Biochemist: A tryptophan sits among the hydrophobic side chains of this site, on a strand of a DUF402 domain-containing protein from Gemmatimonadota. The binder is a nanobody, numbered sequentially rather than by an antibody scheme.

Target: MPQVEVRYRRPPDRLDVFVQDLVVDRSDIKVTLHDPSTVGTTVKVGDRVIFEPDAPIVWFVFPGGWYDVGRFHLEDGTFTGYYVNLIAPPLLEARTWTMVDLCLDLWIDRDGRFRVLDQDEFDEAVDRHWIDPATARRARRELDRLVSELRAGKFPPDWMVEFDLERARGLRARDDLASGSDW

Starting nanobody: QVQLVESGGGLVQAGDSLRLSCAASGRTFGTDALAWFRQAPGKEREFVAAIDRKGRNMYYADSVRGRFTISKDNAKNTVNLRMNSLKSEDTAIYYCAAAKLTPPRPFRYDPEPQYWGQGTQVTVSS

Structure prediction before any mutation:
């Protein structure tokens, strides 16, 4: 199974690198499996645990897009929701991908309720000029568009909901990289 | 008993490469990563790079992006820092640390050192 090195640049002063399994390689979408994620922390939204240490994550990455989407799980594989990161459009070279985090995130629970996370981090990044003004304005427009799609029931789209952990693990286990128009 | 032993420091010219190694022994309860920090004269100790226990996730300060590479040899339980294109600004004592990776989020981890080595000097002359 091909691996990709996902280089995640976090303004102002971090670069994080994650090695993940590439399970879909299409011109309109890439999908990776981070399993186990080797992340050593519990993540909560409100009082609810949405992610446990080493939990698997299915990532959806969009060429030219201004966000990526993580299908989140507990350590045992129980689905908890979608974590959306606002990013500048990724540089998607064959086995080395570069993403720039724009410090804005959305959480979408299993019931389709959502909340914007990290507004204060985004405001700080803009105030400190860690994110240039044009990029910040574009990130806010992309967030507004995504929120509109969420309210209209258009996001996440059905194909993304149907691409679950079992499917991602099945593609990895068969060493069966999905490419082209069918998956 | 935790022991972290750094090696590979020295005097080099700007533009040169250097490899630091850290040998870790003993149990590091409550830590998820091995890390490098550095301290230049008159400055606070700053994070350089970290790698998780399985060697699949790596974390870098932006100041070393593209120049430094952290890697782990699980068989020897050693962590290496390959430093390319060295600059005079890289002159510092480099410390190996065993660290806890502290979130706020799955992609935003700050290494929190729990155990330190004694350090190795790197000097980059222009």
């Amino acid at each position: 199974m091909p691996q990709v090195e996902v280089r995640y640049r976090r303004p102002p002063d971090r670069l994080d690198v994650f090695v993940q399994d590439l399970v879909v390689d299409r011109s309109d979408i890439k999908v990776t499996l981070h399993d186990p994620s080797t992340v050593g922390t519990t993540v909560k939204v409100g009082d609810r645990v949405i992610f446990e240490p080493d939990a698997p994550i299915v990532w959806f990455v969009f060429p030219g897009g201004w966000y990526d989407v993580g299908r989140f799980h507990l350590e045992d594989g129980t689905f908890t929701g979608y974590y959306v990161n606002l990013i500048a459009p990724p540089l998607l070279e064959a086995r080395t991908w570069t993403m720039v985090d724009l410090c804005l995130d959305l959480w979408i629970d299993r019931d389709g309720r959502f909340r914007v996370l990290d507004q204060d981090e985004f405001d700080e990044a803009v105030d400190r000029h860690w994110i240039d003004p044009a990029t910040a304005r574009r990130a806010r427009r992309e967030l507004d568009r995504l929120v509109s799609e969420l309210r209209a029931g258009k996001f996440p789209p059905d194909w993304m909901v149907e691409f679950d952990l079992e499917r991602a693990r099945g593609l990895r286990a068969r060493d069966d990289l999905a490419s082209g128009s069918d998956w | 008993q935790v022991q972290l032993v750094e090696s590979g420091g020295g005097l080099v010219q700007a533009g040169d490469s250097l490899r630091l190694s850290c040998a870790a022994s003993g149990r590091t309860f409550g830590t998820d990563a091995l890390a490098w920090f550095r301290q230049a004269p008159g400055k606070e100790r700053e994070f350089v790079a970290a790698i998780d226990r399985k060697g699949r996730n790596m974390y870098y300060a932006d100041s070393v992006r593209g120049r430094f590479t952290i890697s782990k040899d699980n068989a020897k339980n050693t962590v290496n820092l390959r430093m390319n294109s060295l600059k005079s600004e890289d002159t510092a004592i480099y410390y190996c640390a065993a660290a806890k990776l502290t979130p706020p989020r799955p992609f935003r981890y700050d290494p929190e050192p729990q155990y330190w080595g004694q350090g190795t000097q790197v000097t980059v002359s222009s």

How do they meet?

Structural biologist: All structures and binding effects here are computed estimates, not measurements. The nanobody's CDR2 and adjoining framework pair backbone to backbone with the target strand around Leu15, Val17 and Val19. CDR3 reaches that tryptophan, the target's Trp59, and nearby charged residues.

Biochemist: Taking the start as our working design, what is the predicted impact of Arg108Trp on binding strength?

Structural biologist: Predicted strength falls sharply. This CDR3 arginine forms salt bridges with the target's Asp101, Asp105 and Glu121, despite lying against the target's Arg10. The mutant has no reliable pose, plausibly because a bulky, neutral ring cannot satisfy those acids.

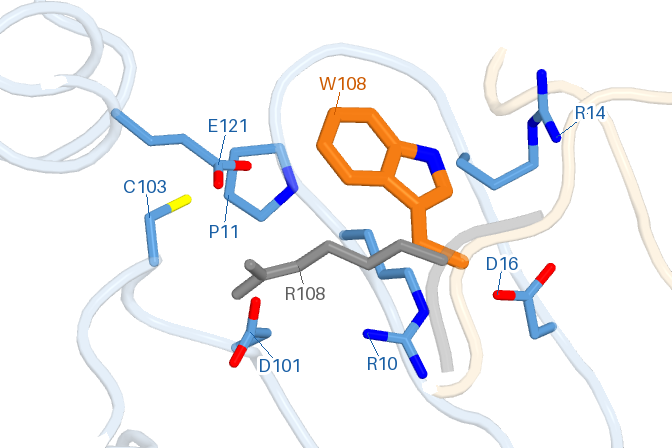
Arg108Trp near target Arg10, Asp101 and Glu121, with the old side chain gray, the new one orange and target residues blue. Here and below, any dashes link polar atoms that lie close in one sampled model; the text counts only contacts that most of the models share.

Biochemist: Is Arg105Gly expected to be an upgrade?

Structural biologist: No, a large predicted downgrade. The binder's Arg105, also in CDR3, pairs with the target's Asp105, Asp118 and Glu121. Glycine removes the charge and loosens the backbone, either of which could explain why the mutant finds no convincing placement.

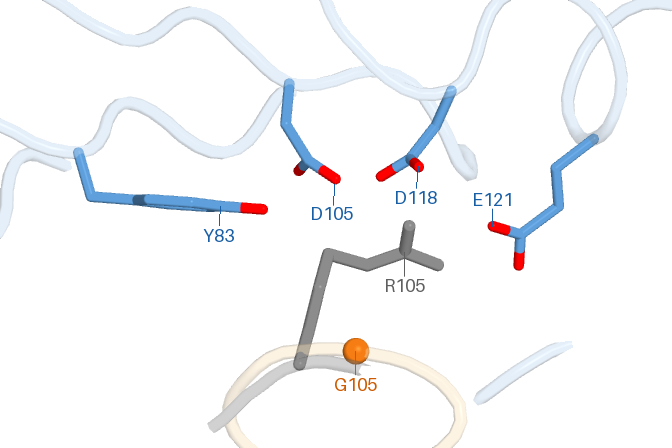
Arg105Gly with target Asp105, Asp118 and Glu121.

Biochemist: What does Arg56Val do to the modelled strength of the complex?

Structural biologist: It weakens it greatly. Arg56 in CDR2 pairs its backbone with the target's Val19 and also hydrogen-bonds to that residue's backbone through its side chain. Valine could keep the former in principle, but not the latter, and the docking becomes uncertain.

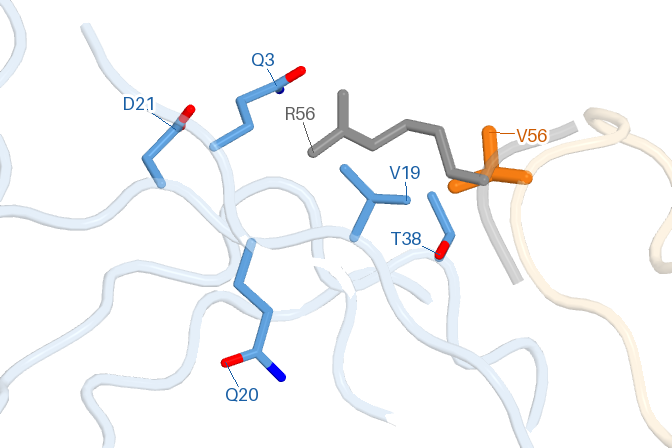
Arg56Val beside target Val19, Gln20 and Asp21.

Biochemist: How does Asn57His/Arg105Phe/Phe107Leu/Asp110Tyr affect predicted binding?

Structural biologist: It drops steeply, with no dependable pose. Asn57 in CDR2 hydrogen-bonds to the target's His34, Ser37 and Thr38. In CDR3, Phe107 rests on the target's Phe18 and Trp59, while Asp110 pairs with its Arg14. All of this changes along with Arg105, so no single mutation can take the blame.

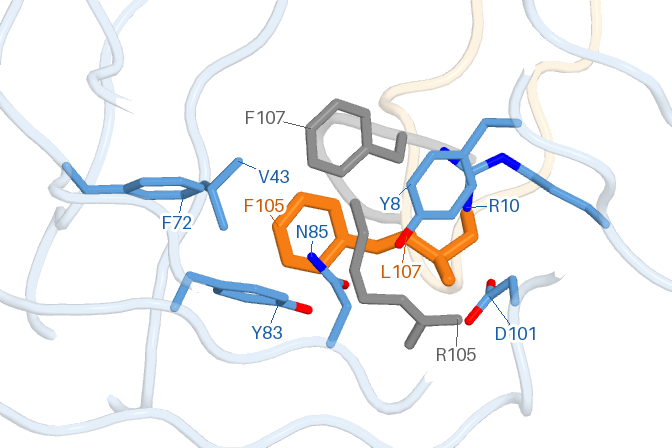
Phe107Leu and Arg105Phe overlaid on the earlier pose, with target Arg10, Phe72 and Tyr83.

Biochemist: Would Tyr59Lys be an upgrade?

Structural biologist: No, it is predicted to be a major downgrade. The binder's Tyr59, in CDR2, lies against the target's Asp16. Lysine might seem a natural partner for an acid, yet no trustworthy complex emerges. Perhaps the ring's flat surface matters more, or the target's nearby Arg14 repels the new charge.

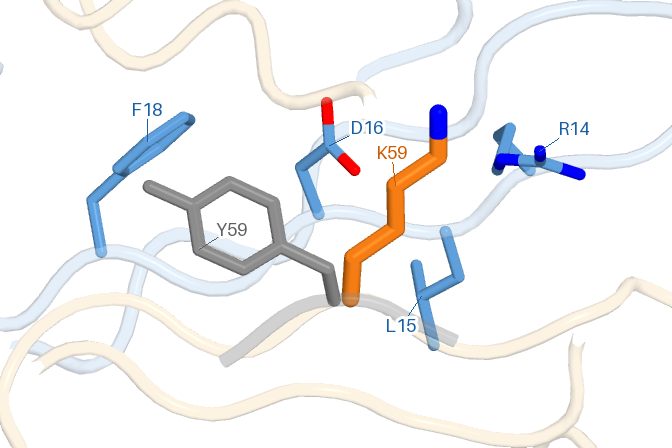
Tyr59Lys overlaid on the earlier pose, with target Arg14, Asp16 and Phe18.

Biochemist: What does Lys54Ser do to the complex?

Structural biologist: It strengthens it greatly in the prediction, and this becomes the working design. Both residues at this CDR2 position touch Thr38 in a target loop, so the contacts don't explain the gain. A small polar side chain may simply fit there more easily than a long, charged one.

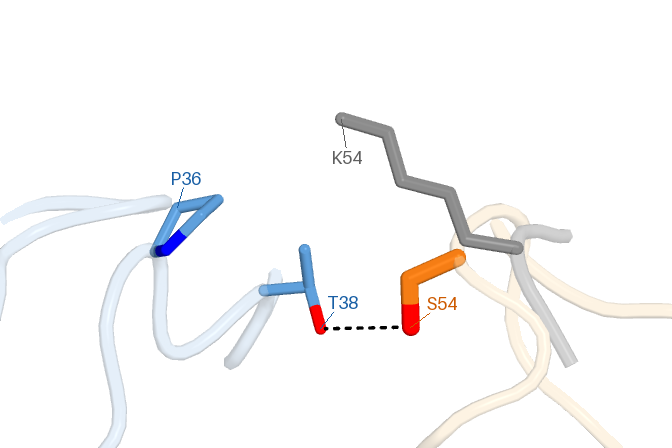
Lys54Ser near target Pro36 and Thr38.

Biochemist: What is the impact of Pro103Ala on binding strength?

Structural biologist: Computed strength increases, and the alanine joins Ser54 in the working design. It sits against the target's Thr41 just as proline does, while the binder's Arg105 stops packing against the target's Asp118. Neither observation accounts for the improvement, though removing proline's ring may let CDR3 settle more comfortably.

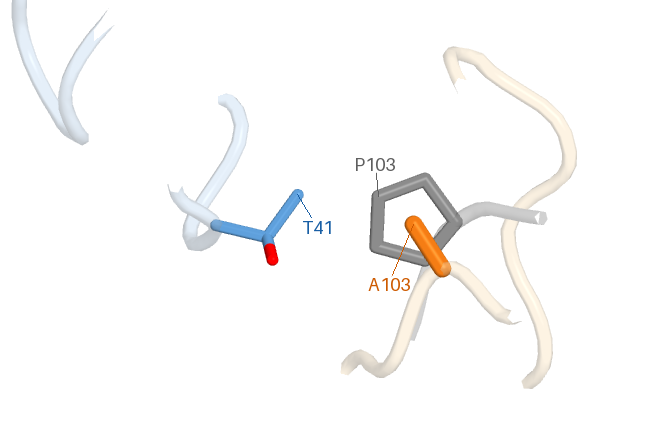
Pro103Ala beside target Thr41.

Biochemist: Is Asp32Tyr/Asp52Leu/Asn57Arg/Pro106Ile an upgrade?

Structural biologist: No, a severe predicted downgrade, without a credible pose. Asp32 in CDR1 only grazes the target's Gly40, and Pro106 in CDR3 contacts its Val43. The CDR2 residues Asp52 and Asn57 both hydrogen-bond to the target's Thr38. Disrupting that polar network is a reasonable suspect, but these mutations cannot be separated here.

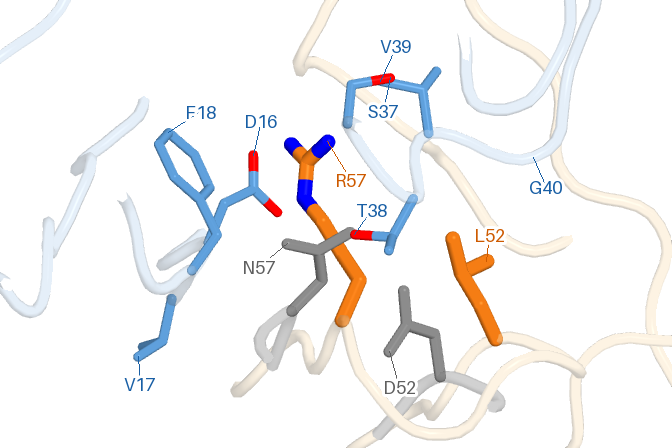
Asn57Arg and Asp52Leu with target Phe18, Ser37 and Thr38.

Biochemist: What does Thr31Ile/Asp52Ser/Ala103Pro/Phe107Gly do to the strength of the complex?

Structural biologist: It is predicted to weaken it badly, leaving the orientation unresolved. Thr31 in CDR1 has no lasting contact. The other mutations replace Asp52, reverse the helpful alanine substitution and strip away the Phe107 ring, which in the working design now lies against the target's Phe72 and Tyr83. Any of those could contribute.

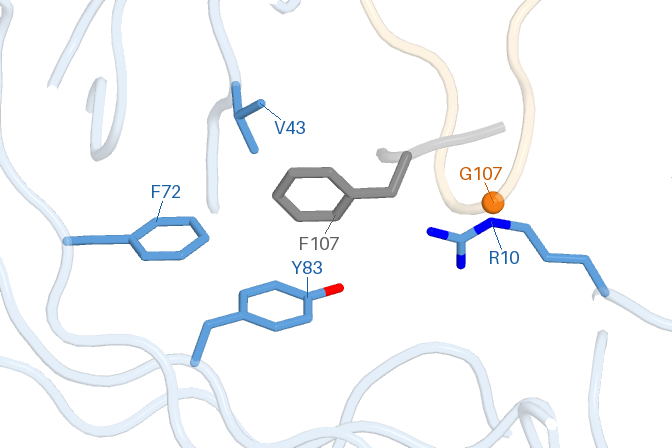
Phe107Gly overlaid on the earlier pose, with target Arg10, Phe72 and Tyr83.

Biochemist: With Ser54 and Ala103 in place, how does Arg56Val affect binding?

Structural biologist: Predicted strength again falls sharply. Here Arg56 adds packing on the target's Val19 and a salt bridge with its Asp21 to the earlier hydrogen bonds. The mutant has no settled pose in either background, suggesting that this position benefits from a long side chain able to donate hydrogen bonds.

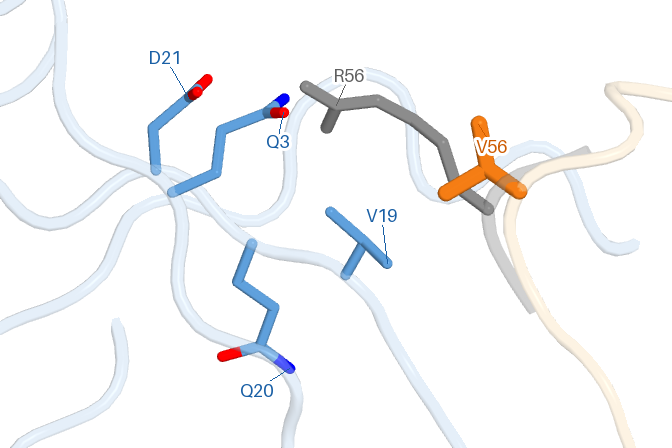
Arg56Val with target Gln3, Val19 and Asp21.

Biochemist: Is Arg56Gly/Leu101Ile/Arg105Tyr/Phe107Thr an upgrade?

Structural biologist: No, a large computed downgrade, with no reliable docking. Leu101 in CDR3 merely brushes the target's Gly40. However, Arg56 anchors the strand pairing, Arg105 pairs with the target's Glu121, and Phe107 supplies aromatic packing. The result fits the earlier arginine losses without isolating a cause.

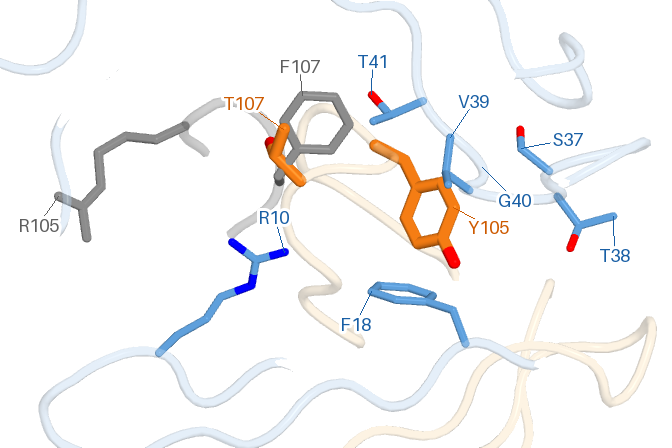
Arg105Tyr and Phe107Thr overlaid on the earlier pose, with target Arg10, Phe18 and Thr38.

Biochemist: What does Asp52Asn do to the complex?

Structural biologist: It weakens it in the prediction. Aspartate hydrogen-bonds to the side chain of the target's Thr38, whereas asparagine bonds to its backbone. The binder's Ser54, which both packs against and hydrogen-bonds to Thr38 in the working design, loses its hold. The binder's Tyr109 gains contact with target Phe18 but loses a backbone hydrogen bond to target Arg14. The carboxylate seems to help organize this patch.

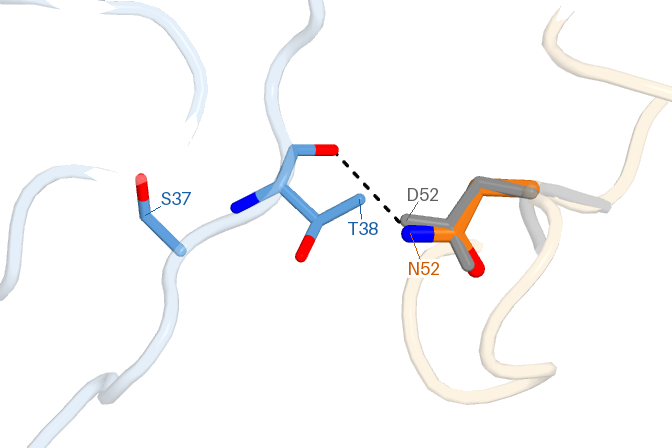
Asp52Asn beside target Ser37 and Thr38.

Biochemist: What is the impact of Thr102Val?

Structural biologist: Predicted binding strength is essentially unaffected, so threonine stays. The side chains are similar in shape, and neither makes steady contact from this CDR3 position. Elsewhere, Arg105 regains packing on the target's Asp118, and Phe107 loses it on the target's Tyr83.

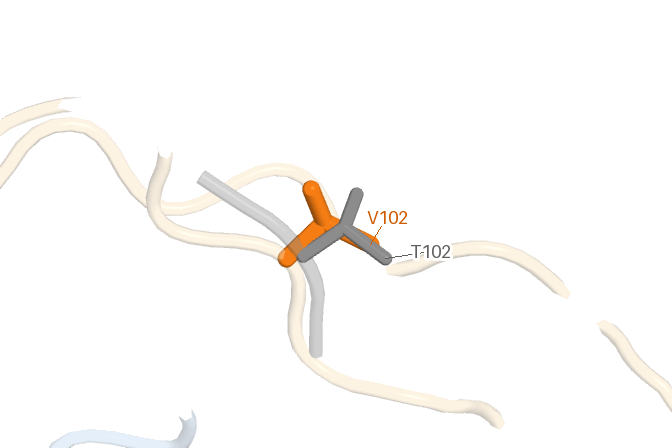
Thr102Val, with no target residue close enough to draw.

Biochemist: Is Asp52Arg an upgrade?

Structural biologist: No, a steep predicted downgrade. Arginine packs against the target's Thr38 and hydrogen-bonds to the backbone there and at Val39. But Ser54 again loses Thr38, and Arg105 no longer packs against the target's Glu121. The new bonds apparently cannot replace the arrangement that a short acid supports.

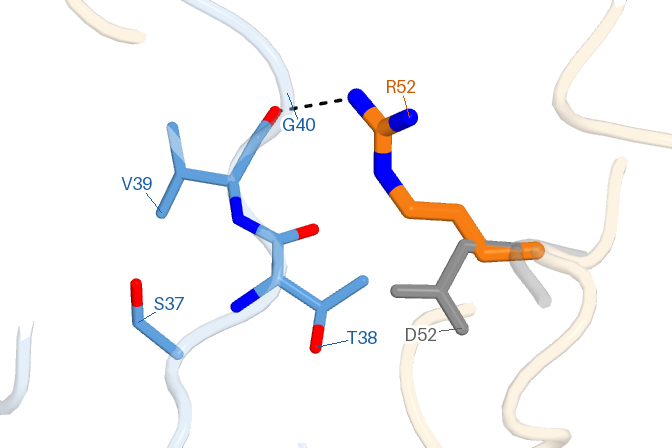
Asp52Arg with target Thr38, Val39 and Gly40.

Biochemist: What does Asp52Ser alone do to the strength of the complex?

Structural biologist: It is expected to weaken it greatly. Serine scarcely reaches the target's Thr38, so the hydrogen bond disappears, and Arg105 also loses its packing on the target's Glu121. Taken with asparagine and arginine, this suggests that position 52 needs both aspartate's length and its carboxylate.

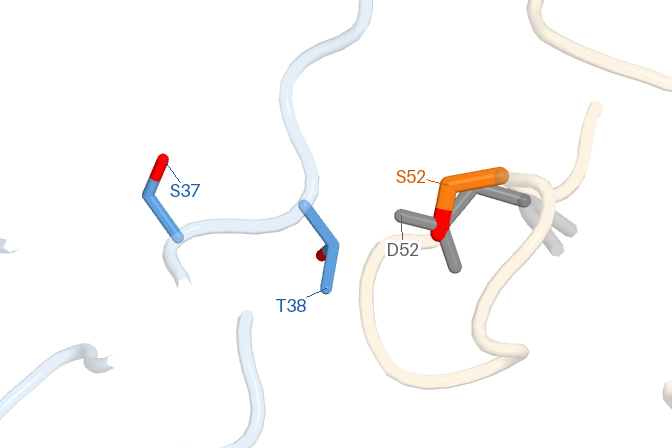
Asp52Ser near target Ser37 and Thr38.

Biochemist: How does Leu101Phe affect binding strength?

Structural biologist: The prediction is about the same, and the working design keeps leucine. Its glancing contact with the target's Gly40 disappears, and the ring finds no lasting partner. Extra hydrophobic surface probably offers little where it doesn't meet the target.

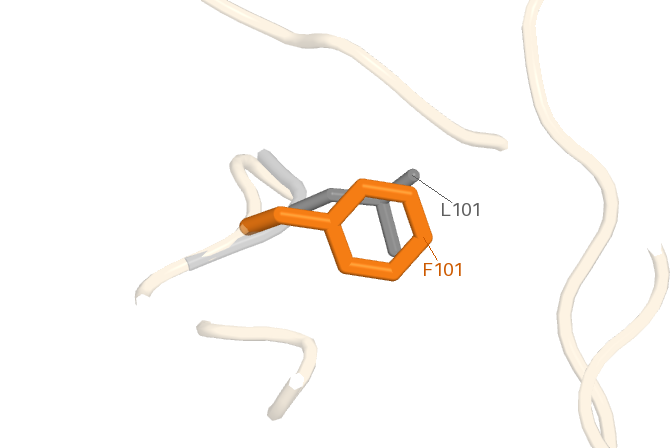
Leu101Phe, with no target residue near enough to show.

Biochemist: Is Ser54Tyr/Tyr59Lys/Arg105Tyr/Tyr109Val an upgrade?

Structural biologist: No, a major predicted downgrade, and the placement is uncertain. Ser54 holds the target's Thr38, Tyr59 covers its Asp16 and Phe18, and Arg105 pairs with its Glu121. Tyr109 in CDR3 rests on the target's Val39. Tyr59Lys is already damaging alone in the starting design, so this says little about the others individually.

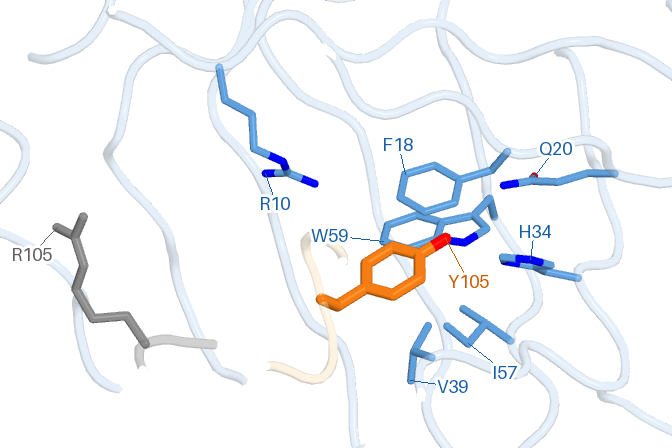
Arg105Tyr overlaid on the earlier pose, with target Phe18, His34 and Trp59.

Biochemist: What does Phe29Ser/Thr102Val/Pro106Ile/Phe107Met do to the complex?

Structural biologist: It strengthens it in the prediction, and all these mutations are kept. Where Pro106 touches only the target's Val43, isoleucine also reaches Phe72 and Tyr83, and its backbone hydrogen-bonds to Tyr83, something proline cannot do as a donor. Met107 keeps the backbone hydrogen bond to target Arg10 and the packing on Phe72 and Tyr83, while adding target Trp59.

Ser29 in CDR1 makes no steady contact, and Val102, neutral alone, just skims the target's Thr41. Tyr109 gains target Phe18, while Arg56 gives up its side-chain bonds to target Val19 and Asp21. Better filling of the hydrophobic patch is a plausible explanation, but no single mutation can be credited.

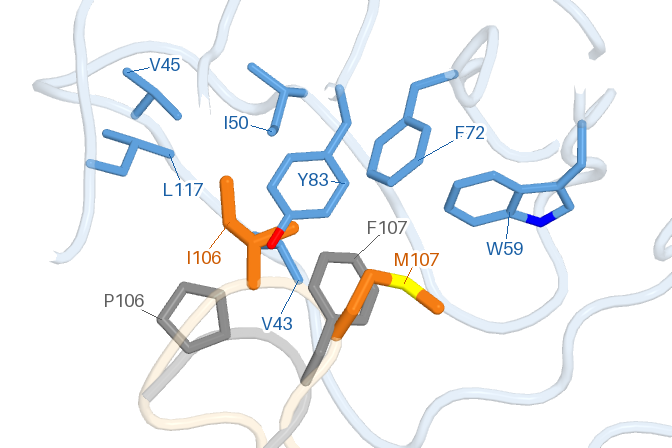
Phe107Met and Pro106Ile with target Val43, Trp59, Phe72 and Tyr83.

Biochemist: Which design comes out best overall?

Structural biologist: That last mutant, which carries Phe29Ser/Lys54Ser/Thr102Val/Pro103Ala/Pro106Ile/Phe107Met relative to the start. It is predicted to bind far better, with a confidently modelled interface.

Final nanobody: QVQLVESGGGLVQAGDSLRLSCAASGRTSGTDALAWFRQAPGKEREFVAAIDRSGRNMYYADSVRGRFTISKDNAKNTVNLRMNSLKSEDTAIYYCAAAKLVAPRIMRYDPEPQYWGQGTQVTVSS

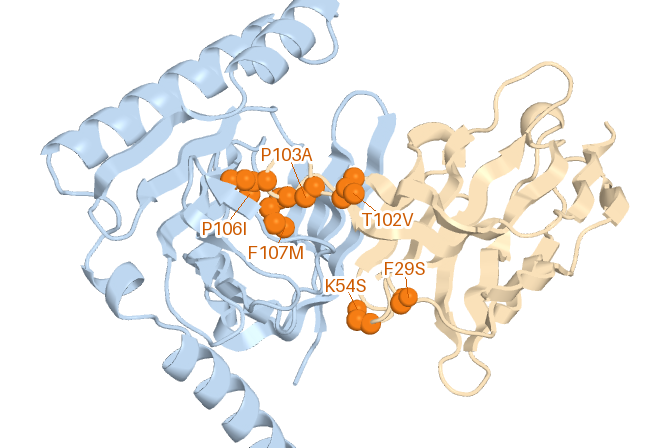
The final complex, with the target pale blue, the binder pale orange and side chains that differ from the start as orange spheres.

Biochemist: So what does this target want from a binder?

Structural biologist: The predictions favor backbone pairing of binder residues 56, 58 and 60 with the target's Val19, Val17 and Leu15. Along that stretch they favor Tyr59 over lysine, and Arg56 over valine, with the arginine finally reaching the backbone of target Pro36. Around the target's Thr38 they favor compact polar residues: Asp52, Ser54 and the retained Asn57.

In CDR3 they favor alanine at 103, and arginines at 105 and 108 facing the acidic region around the target's Glu121, while the retained Asp110 pairs with target Arg14. Between the arginines, hydrophobic Ile106 and Met107 suit the target's Val43, Trp59, Phe72 and Tyr83, though that evidence comes from a combined mutant.

The changes to avoid are replacing Asp52, even with asparagine, removing the arginines at 56, 105 or 108, and putting lysine at 54 or 59. Hydrophobic swaps at 101 or 102 alone bring no predicted gain.